# Tuning a minibinder against a putative zinc ribbon protein

The target is a putative zinc ribbon domain-containing protein, or possibly one domain of it: MEKTYKNCQSCGMPIKKDPSGGGTNKDGSQNSMYCSYCFVEGEFTSPEIDTAEKMQVFCKVKLKEMGFPGFIAGFFTKGIPKLERWKLK

The starting design is an 89-residue helical minibinder: SEKRRILRKLSRLMRKVRRRMARPGASLREAKEAVADFFRDAMRALRDSSRVVRIARRYLREVKEADYKSINEYIETLMNFMWDVFAPN

In silico complex, binder last:
């Protein structure tokens, strides 16, 4: 059984909104668990963002830049700790 | 602007969802109902936008037929809807 994720399991972004269609594994093949902004050639692109809380802060900033009010940005990022990347820590 | 008007209306509806789901002991059933009510309310509040109504109707059908095992999965449908509405490019 192979789970297809609709949302990036690191930042929560819908994969279908990723122009690259997902991140890349170490061998260059497409990764369907993480988006291309988070995961490139088998590695997370911002290793300093190493907790769900740091990712929440980062994503709130990006959502506000897209025009979402802060309370909506907070609501959407509230689920980040439940994403697969952060469960493994 | 039209984008700002839509965002204002959806933000009001999102506050209702947040309140219903912020209560201690919120259940999967309550999350499903709150998210389904959001899409129904969005279709009514934005009935003058055929595009938004069409997108909301699709997500309402998805949620009504869903049997998600986590509240976060119901919340993800809201995020995906907002992405579809505001980031179509």
């Amino acid at each position: 059984m192979e789970k297809t994720y609709k949302n990036c399991q690191s930042c929560g972004m819908p994969i279908k909104k990723d122009p690259s269609g997902g991140g890349t594994n170490k061998d260059g093949s497409q990764n369907s668990m993480y988006c291309s902004y988070c995961f490139v050639e088998g590695e997370f692109t911002s290793p300093e963002i190493d907790t769900a809380e740091k990712m929440q802060v980062f994503c709130k900033v990006k959502l506000k830049e897209m025009g979402f009010p802060g309370f909506i940005a907070g609501f959407f990022t509230k689920g980040i700790p439940k994403l697969e990347r952060w469960k493994l820590k | 602007s039209e984008k700002r008007r839509i965002l204002r209306k959806l933000s009001r509806l999102m506050r209702k969802v947040r309140r219903r789901m912020a209560r201690p002991g919120a259940s999967l059933r309550e999350a499903k109902e709150a998210v389904a009510d959001f899409f129904r309310d969005a279709m009514r509040a934005l009935r003058d936008s055929s595009r938004v109504v069409r997108i909301a109707r699709r997500y309402l059908r998805e949620v009504k037929e869903a049997d998600y095992k986590s509240i976060n999965e119901y919340i993800e449908t809201l995020m995906n809807f907002m992405w579809d509405v505001f980031a179509p490019n």

The site on the target has two characters. One side is hydrophobic, built around M66, F68, P69, F71, F75 and F76. The other is more polar, with N7 and the lysines K6, K16 and K17 alongside P14. The binder lays helix 1 against the hydrophobic side and helix 3 near the lysines, while helix 4 spans both.

All structures here are computed, and every verdict on binding is a prediction from a modeled interface, not a measurement. Each candidate adds one mutation to the current lead, initially the starting design, and is ranked against it.

## 1. A87F

Binder A87 sits in the loop after helix 4, where its backbone hydrogen-bonds to target K17. With phenylalanine here, the candidate ranks higher and becomes the current lead.

The backbone bond survives, and the ring settles against target M66 and F68. Binder R18 also picks up target F71. The gain probably comes from covering hydrophobic surface that alanine is too short to reach.

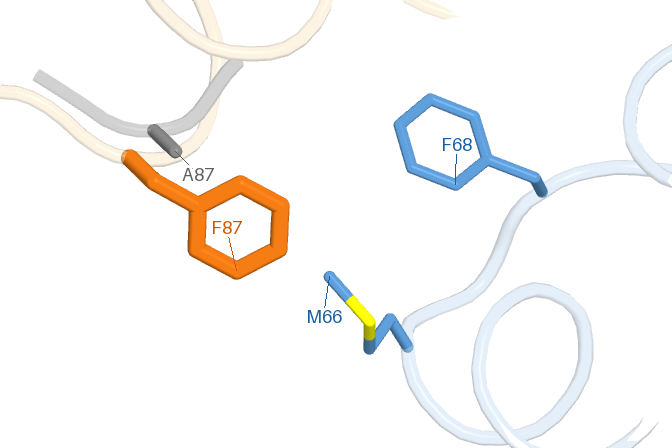
A87F beside target M66 and F68, with the old side chain in gray, the new one in orange and target residues in blue. Throughout, dashed lines are the polar contacts of just the one model drawn; the discussion ignores those that don't recur across predictions.

## 2. E62Q

On binder helix 3, E62 forms a salt bridge with target K6. Glutamine keeps roughly the same shape without the charge. The mutation is predicted to be strongly deleterious.

The model cannot place this variant reliably, so its contacts are unknown. The charge pair may help hold the binder in position.

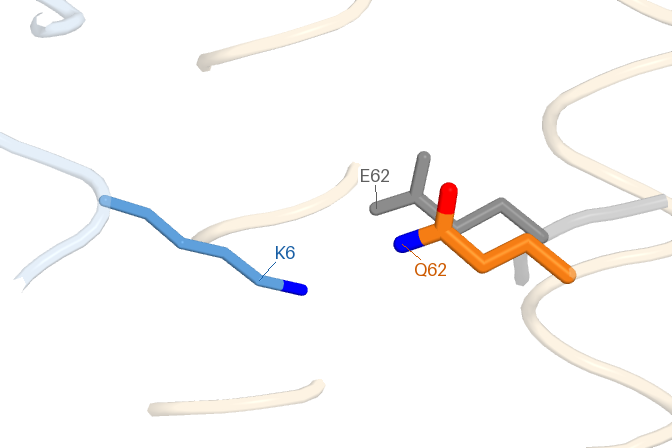
E62Q, shown with target K6.

## 3. D84R

D84, on binder helix 4, pairs with two target lysines, K16 and K17. Reversing its charge with arginine makes the candidate rank far lower.

No dependable binding geometry emerges. A likely explanation is that two attractions give way to repulsion between positive side chains.

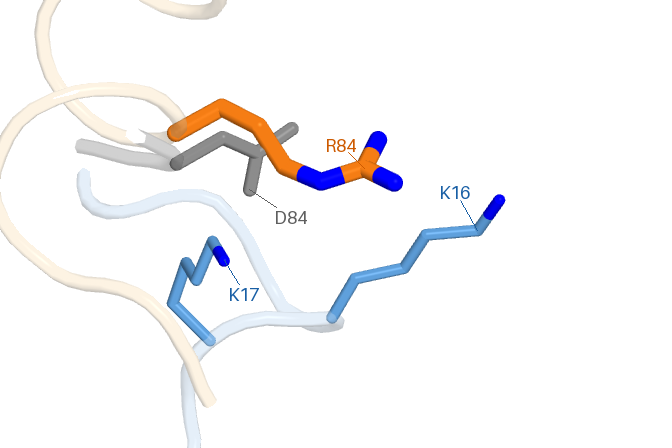
D84R, shown with target K16 and K17.

## 4. N89W

The binder's last residue, N89, only grazes target K17. A tryptophan at this loop position ranks lower.

The variant's placement is uncertain, and the faint original contact does little to explain the drop. A large hydrophobic group may simply have nowhere useful to go here.

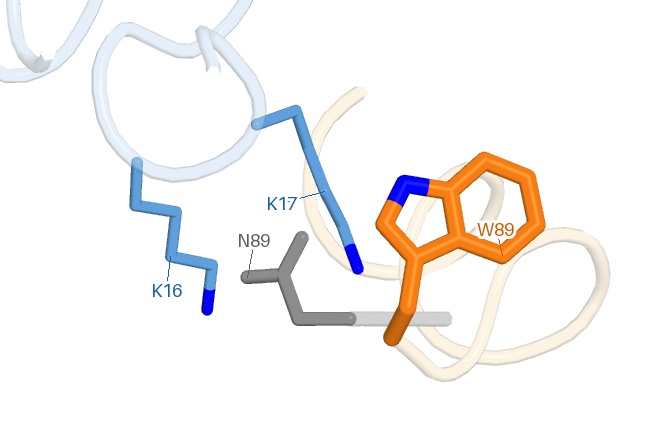
N89W, shown with target K16 and K17.

## 5. W83F

In the current lead, W83 on helix 4 rests against target M13, P14, K17 and M66. Trimming it to phenylalanine is predicted to be strongly beneficial, and the mutation joins A87F in the current lead.

F83 keeps target P14, K17 and M66, gives up M13, and reaches L63 and F68. Binder L78 also gains target F76. The smaller ring plausibly fits this hollow better and lets helix 4 seat more snugly.

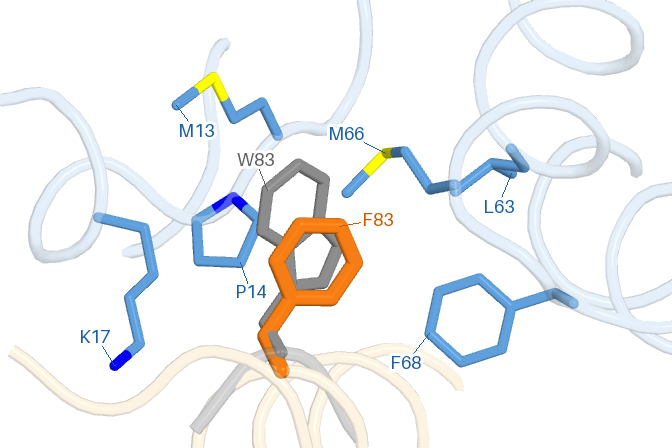
W83F among target M13, P14, K17, L63, M66 and F68.

## 6. Y59H

Y59, on binder helix 3, hydrogen-bonds to target K16. The candidate with histidine in its place ranks far lower.

H59 makes no consistent contact with the target, although binder M79 gains one with target G12. Histidine is shorter than tyrosine and probably cannot span the gap to the lysine.

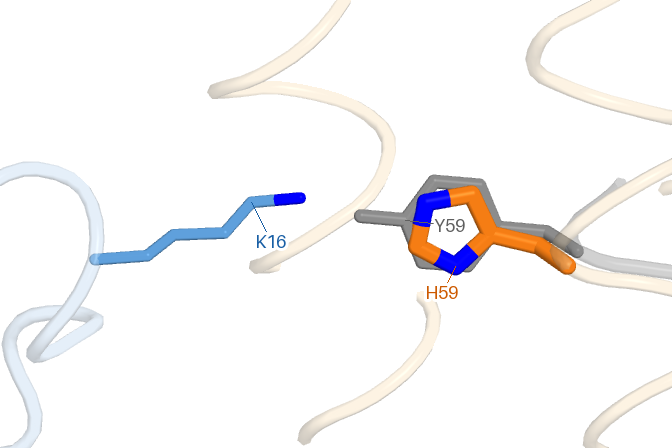
Y59H, shown with target K16.

## 7. E76K

Binder E76 lies against target N7 from helix 4. Swapping the acid for lysine is predicted to be highly deleterious.

K76 finds no lasting partner, and the binder shifts. Its F87 gains packing with target K17, but S11 loses target F71 and M14 loses target F75 and F76. An added positive charge may be unwelcome near this lysine-rich part of the target.

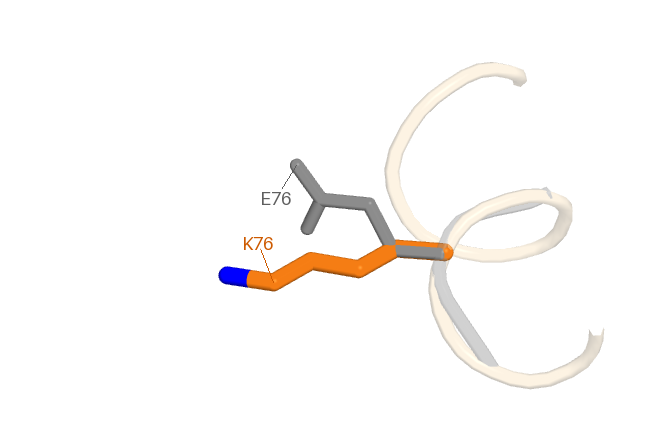
E76K, with the old binder laid onto the new pose and no target residue close enough to draw.

## 8. S11R

The small S11 on binder helix 1 sits against target F71. When it becomes arginine, the design ranks much lower.

R11 only brushes target G67, F68 and P69. The binder moves, with L7 sliding from target P69 to G67 and M14 leaving target F75 and F76 for P69. This suggests too little room for a long, charged side chain.

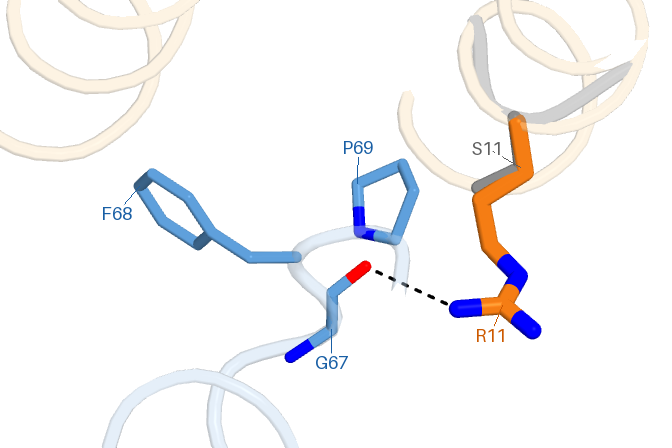
S11R near target G67, F68 and P69, with the old binder laid onto the new pose.

## 9. I75L

From binder helix 4, I75 touches both F75 and F76 of the target. Leucine has the same atoms but branches one carbon farther out. This candidate ranks far lower.

L75 retains only target F75, and binder L78 also loses target F76, while M79 gains target G12. Packing against this aromatic pair seems to depend on exact shape as well as hydrophobicity.

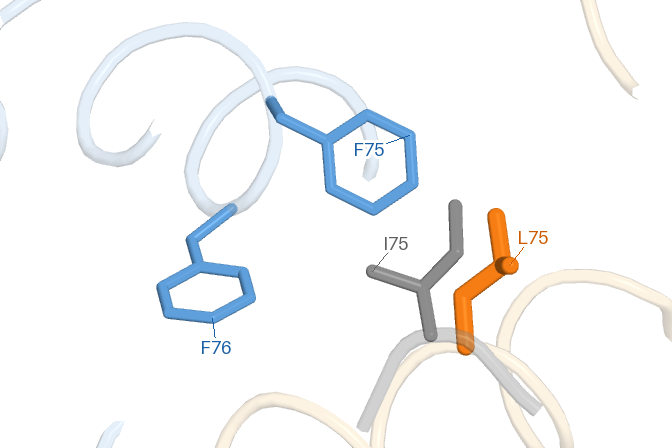
I75L beside target F75 and F76.

## 10. E62Q

Glutamine again replaces binder E62, the salt-bridge partner of target K6, this time with F83 and F87 both present. The candidate ranks far below the current lead.

Once more there is no trustworthy pose. The repacking around binder F83 apparently cannot make up for the missing charge.

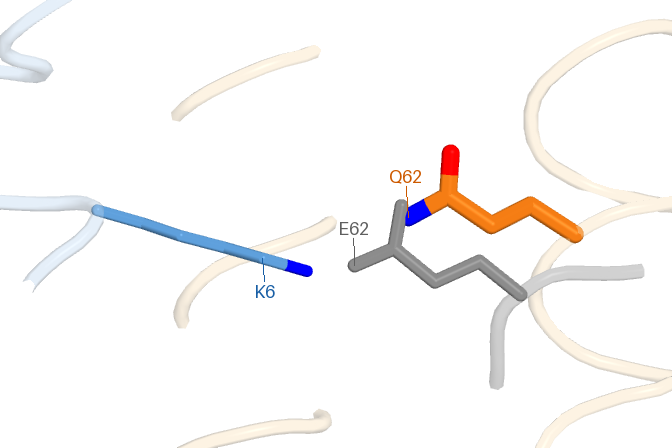
E62Q, drawn with target K6.

## 11. D84W

Here binder D84 trades its salt bridges to target K16 and K17 for a bulky, neutral tryptophan. The prediction is strongly deleterious.

The model settles on no reliable arrangement. Since tryptophan is uncharged, repulsion cannot be the whole story at this position, and loss of the acid is the likely common cause.

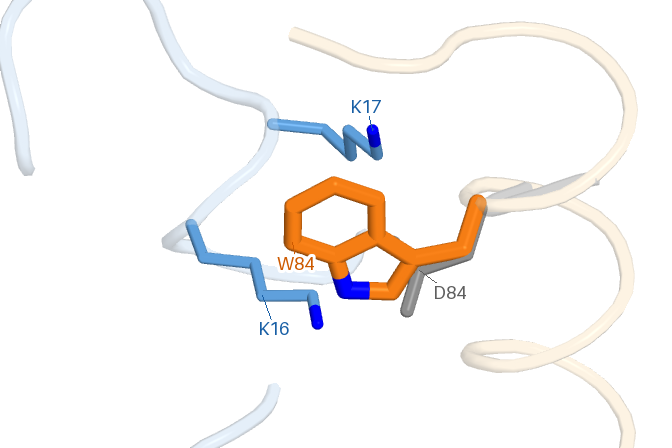
D84W with target K16 and K17, the variant laid onto the earlier design's pose.

## 12. M82W

M82 on binder helix 4 nestles against target F68 and F76. Enlarging it to tryptophan gives a much lower rank.

W82 meets target G67, F68 and P69 in a displaced pose. Binder L78 and M79 gain target I72, but helix 1 loses contacts with target F71 and F75 as M14 moves onto target P69. The rigid ring probably cannot fit where flexible methionine does.

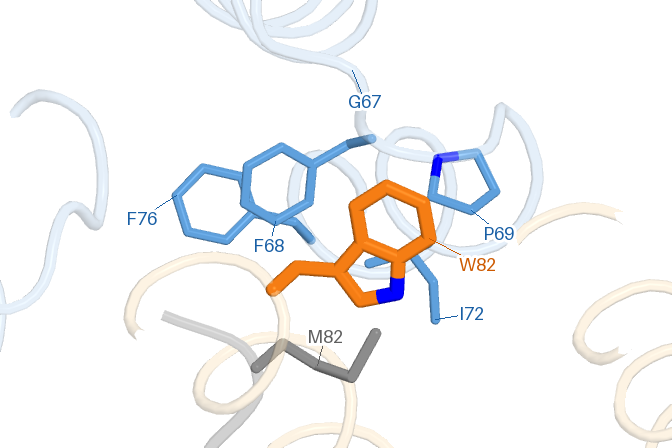
M82W among target G67, F68, P69, I72 and F76.

## 13. D84Q

Glutamine offers a polar but neutral replacement for binder D84, which bridges target K16 and K17. It ranks far lower.

Q84 makes only glancing contact with K17, and both salt bridges are gone. With three quite different replacements faring badly, the negative charge looks like the key feature.

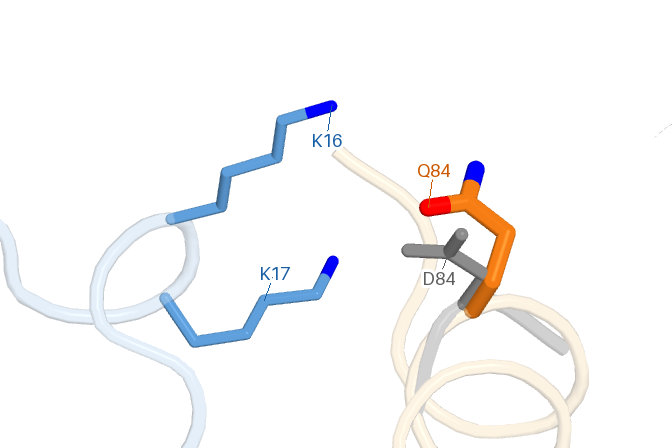
D84Q beside target K16 and K17.

## 14. M82Y

Tyrosine now takes the place of binder M82, against target F68 and F76. This mutation is predicted to be strongly deleterious.

Y82 touches target F68 and P69 but not F76. The binder shifts, pulling S11 off target F71 and M14 off target F75. The resemblance to M82W suggests that large aromatics here push helix 1 out of register.

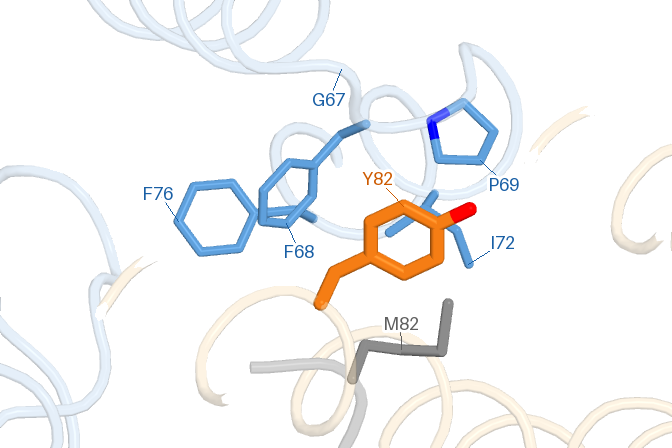
M82Y among target G67, F68, P69, I72 and F76.

## 15. N72S

Early in binder helix 4, N72 leans on target G79. Shortened to serine, it leaves the candidate ranking much lower.

S72 scarcely reaches target G79 and K82. Glycine has no side chain to meet the binder halfway, so serine may be too small to fill the space, though this modest change hardly explains so large a drop.

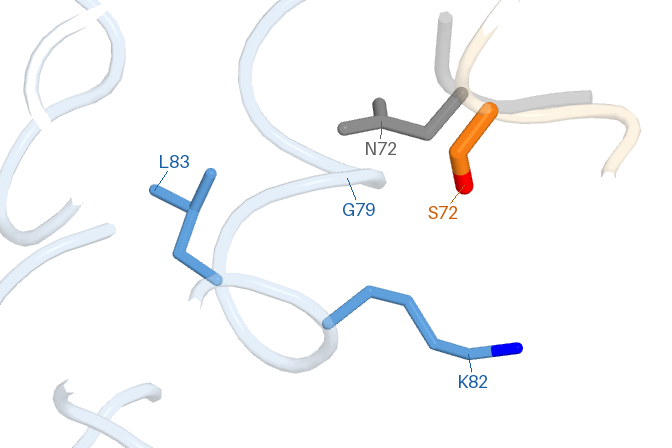
N72S near target G79, K82 and L83.

## 16. F87G

Binder F87 covers target M66 and F68 while its backbone bonds to target K17. Removing the side chain with glycine is predicted to be highly deleterious.

G87 keeps just a faint contact with M66, and the backbone bond disappears. Neighboring binder F86 picks up target F68, evidently not enough. Glycine likely costs both hydrophobic coverage and loop rigidity.

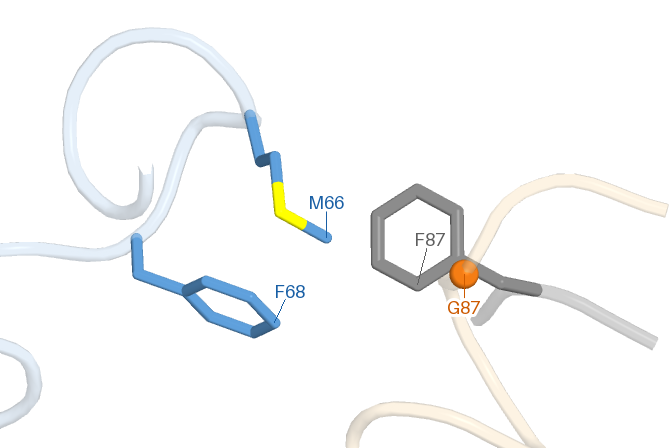
F87G beside target M66 and F68.

## 17. E76L

Binder E76, which rests on target N7, changes to leucine. The candidate ranks higher and takes over as the current lead.

L76 touches the same N7, so the contacts alone do not explain the gain. Glutamate has no salt bridge to the target here, and leucine may offer similar packing without the cost of partly burying a charge. That would also fit the poor showing of lysine.

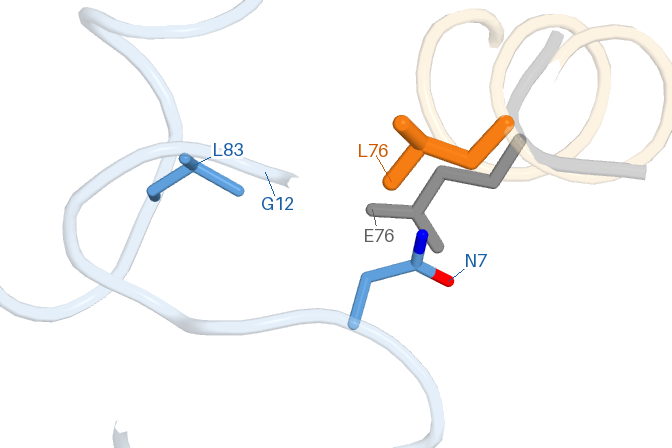
E76L near target N7, G12 and L83.

## 18. N72T

Threonine replaces binder N72 where it meets target G79. The mutation is predicted to be neutral and is not carried forward.

T72 stays against G79 and hydrogen-bonds to its backbone. Binder M21 gains target F75, while L78 loses target F76, so the changes may cancel. Threonine's extra methyl group could preserve packing that serine cannot.

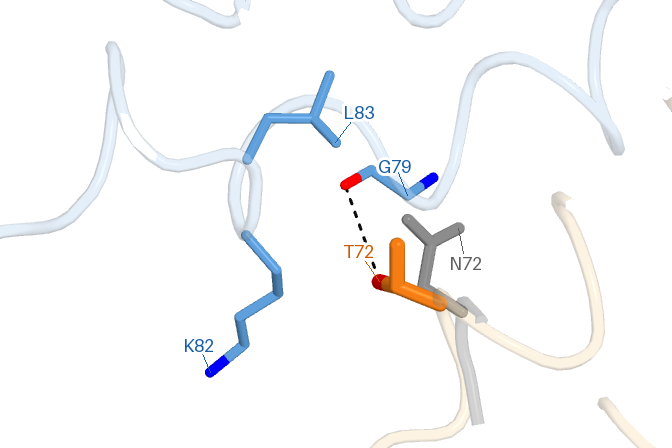
N72T near target G79, K82 and L83.

## What the target wants

The best design is E76L+W83F+A87F, which ranks far higher than the start and has a confidently predicted interface: SEKRRILRKLSRLMRKVRRRMARPGASLREAKEAVADFFRDAMRALRDSSRVVRIARRYLREVKEADYKSINEYILTLMNFMFDVFFPN

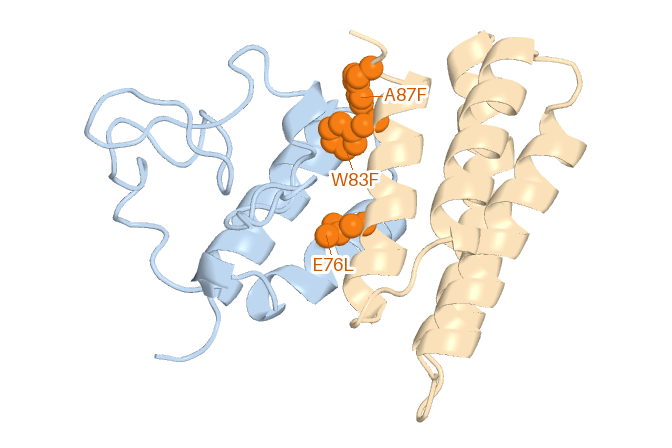
The final complex, with the target in pale blue, the binder in pale orange and the side chains of E76L+W83F+A87F as orange spheres.

The predictions favor a closely fitted hydrophobic core centered on binder helix 4. Phenylalanine suits position 83, against target P14, L63, M66 and F68, and position 87, over M66 and F68. Isoleucine at 75 and methionine at 82 fit the target's phenylalanines, supported by binder M14, L78 and M79. Serine is preferred to arginine at 11, facing target F71.

Around that core, the predictions favor acids that have lysine partners: binder E62 for target K6, and D84 for target K16 and K17. Binder position 76 does best with uncharged leucine, and 72 accepts asparagine or threonine. Tyrosine outranks histidine at 59, although its hydrogen bond is not evident in the final model.

The changes to avoid, by these predictions, are removing either paired acid, adding positive charge at 11, 76 or 84, putting large aromatics at 82 or tryptophan at 89, and cutting 72 down to serine or 87 to glycine. Fit appears to matter more than bulk, since a smaller ring ranks far higher at 83 and merely moving a branch ranks far lower at 75.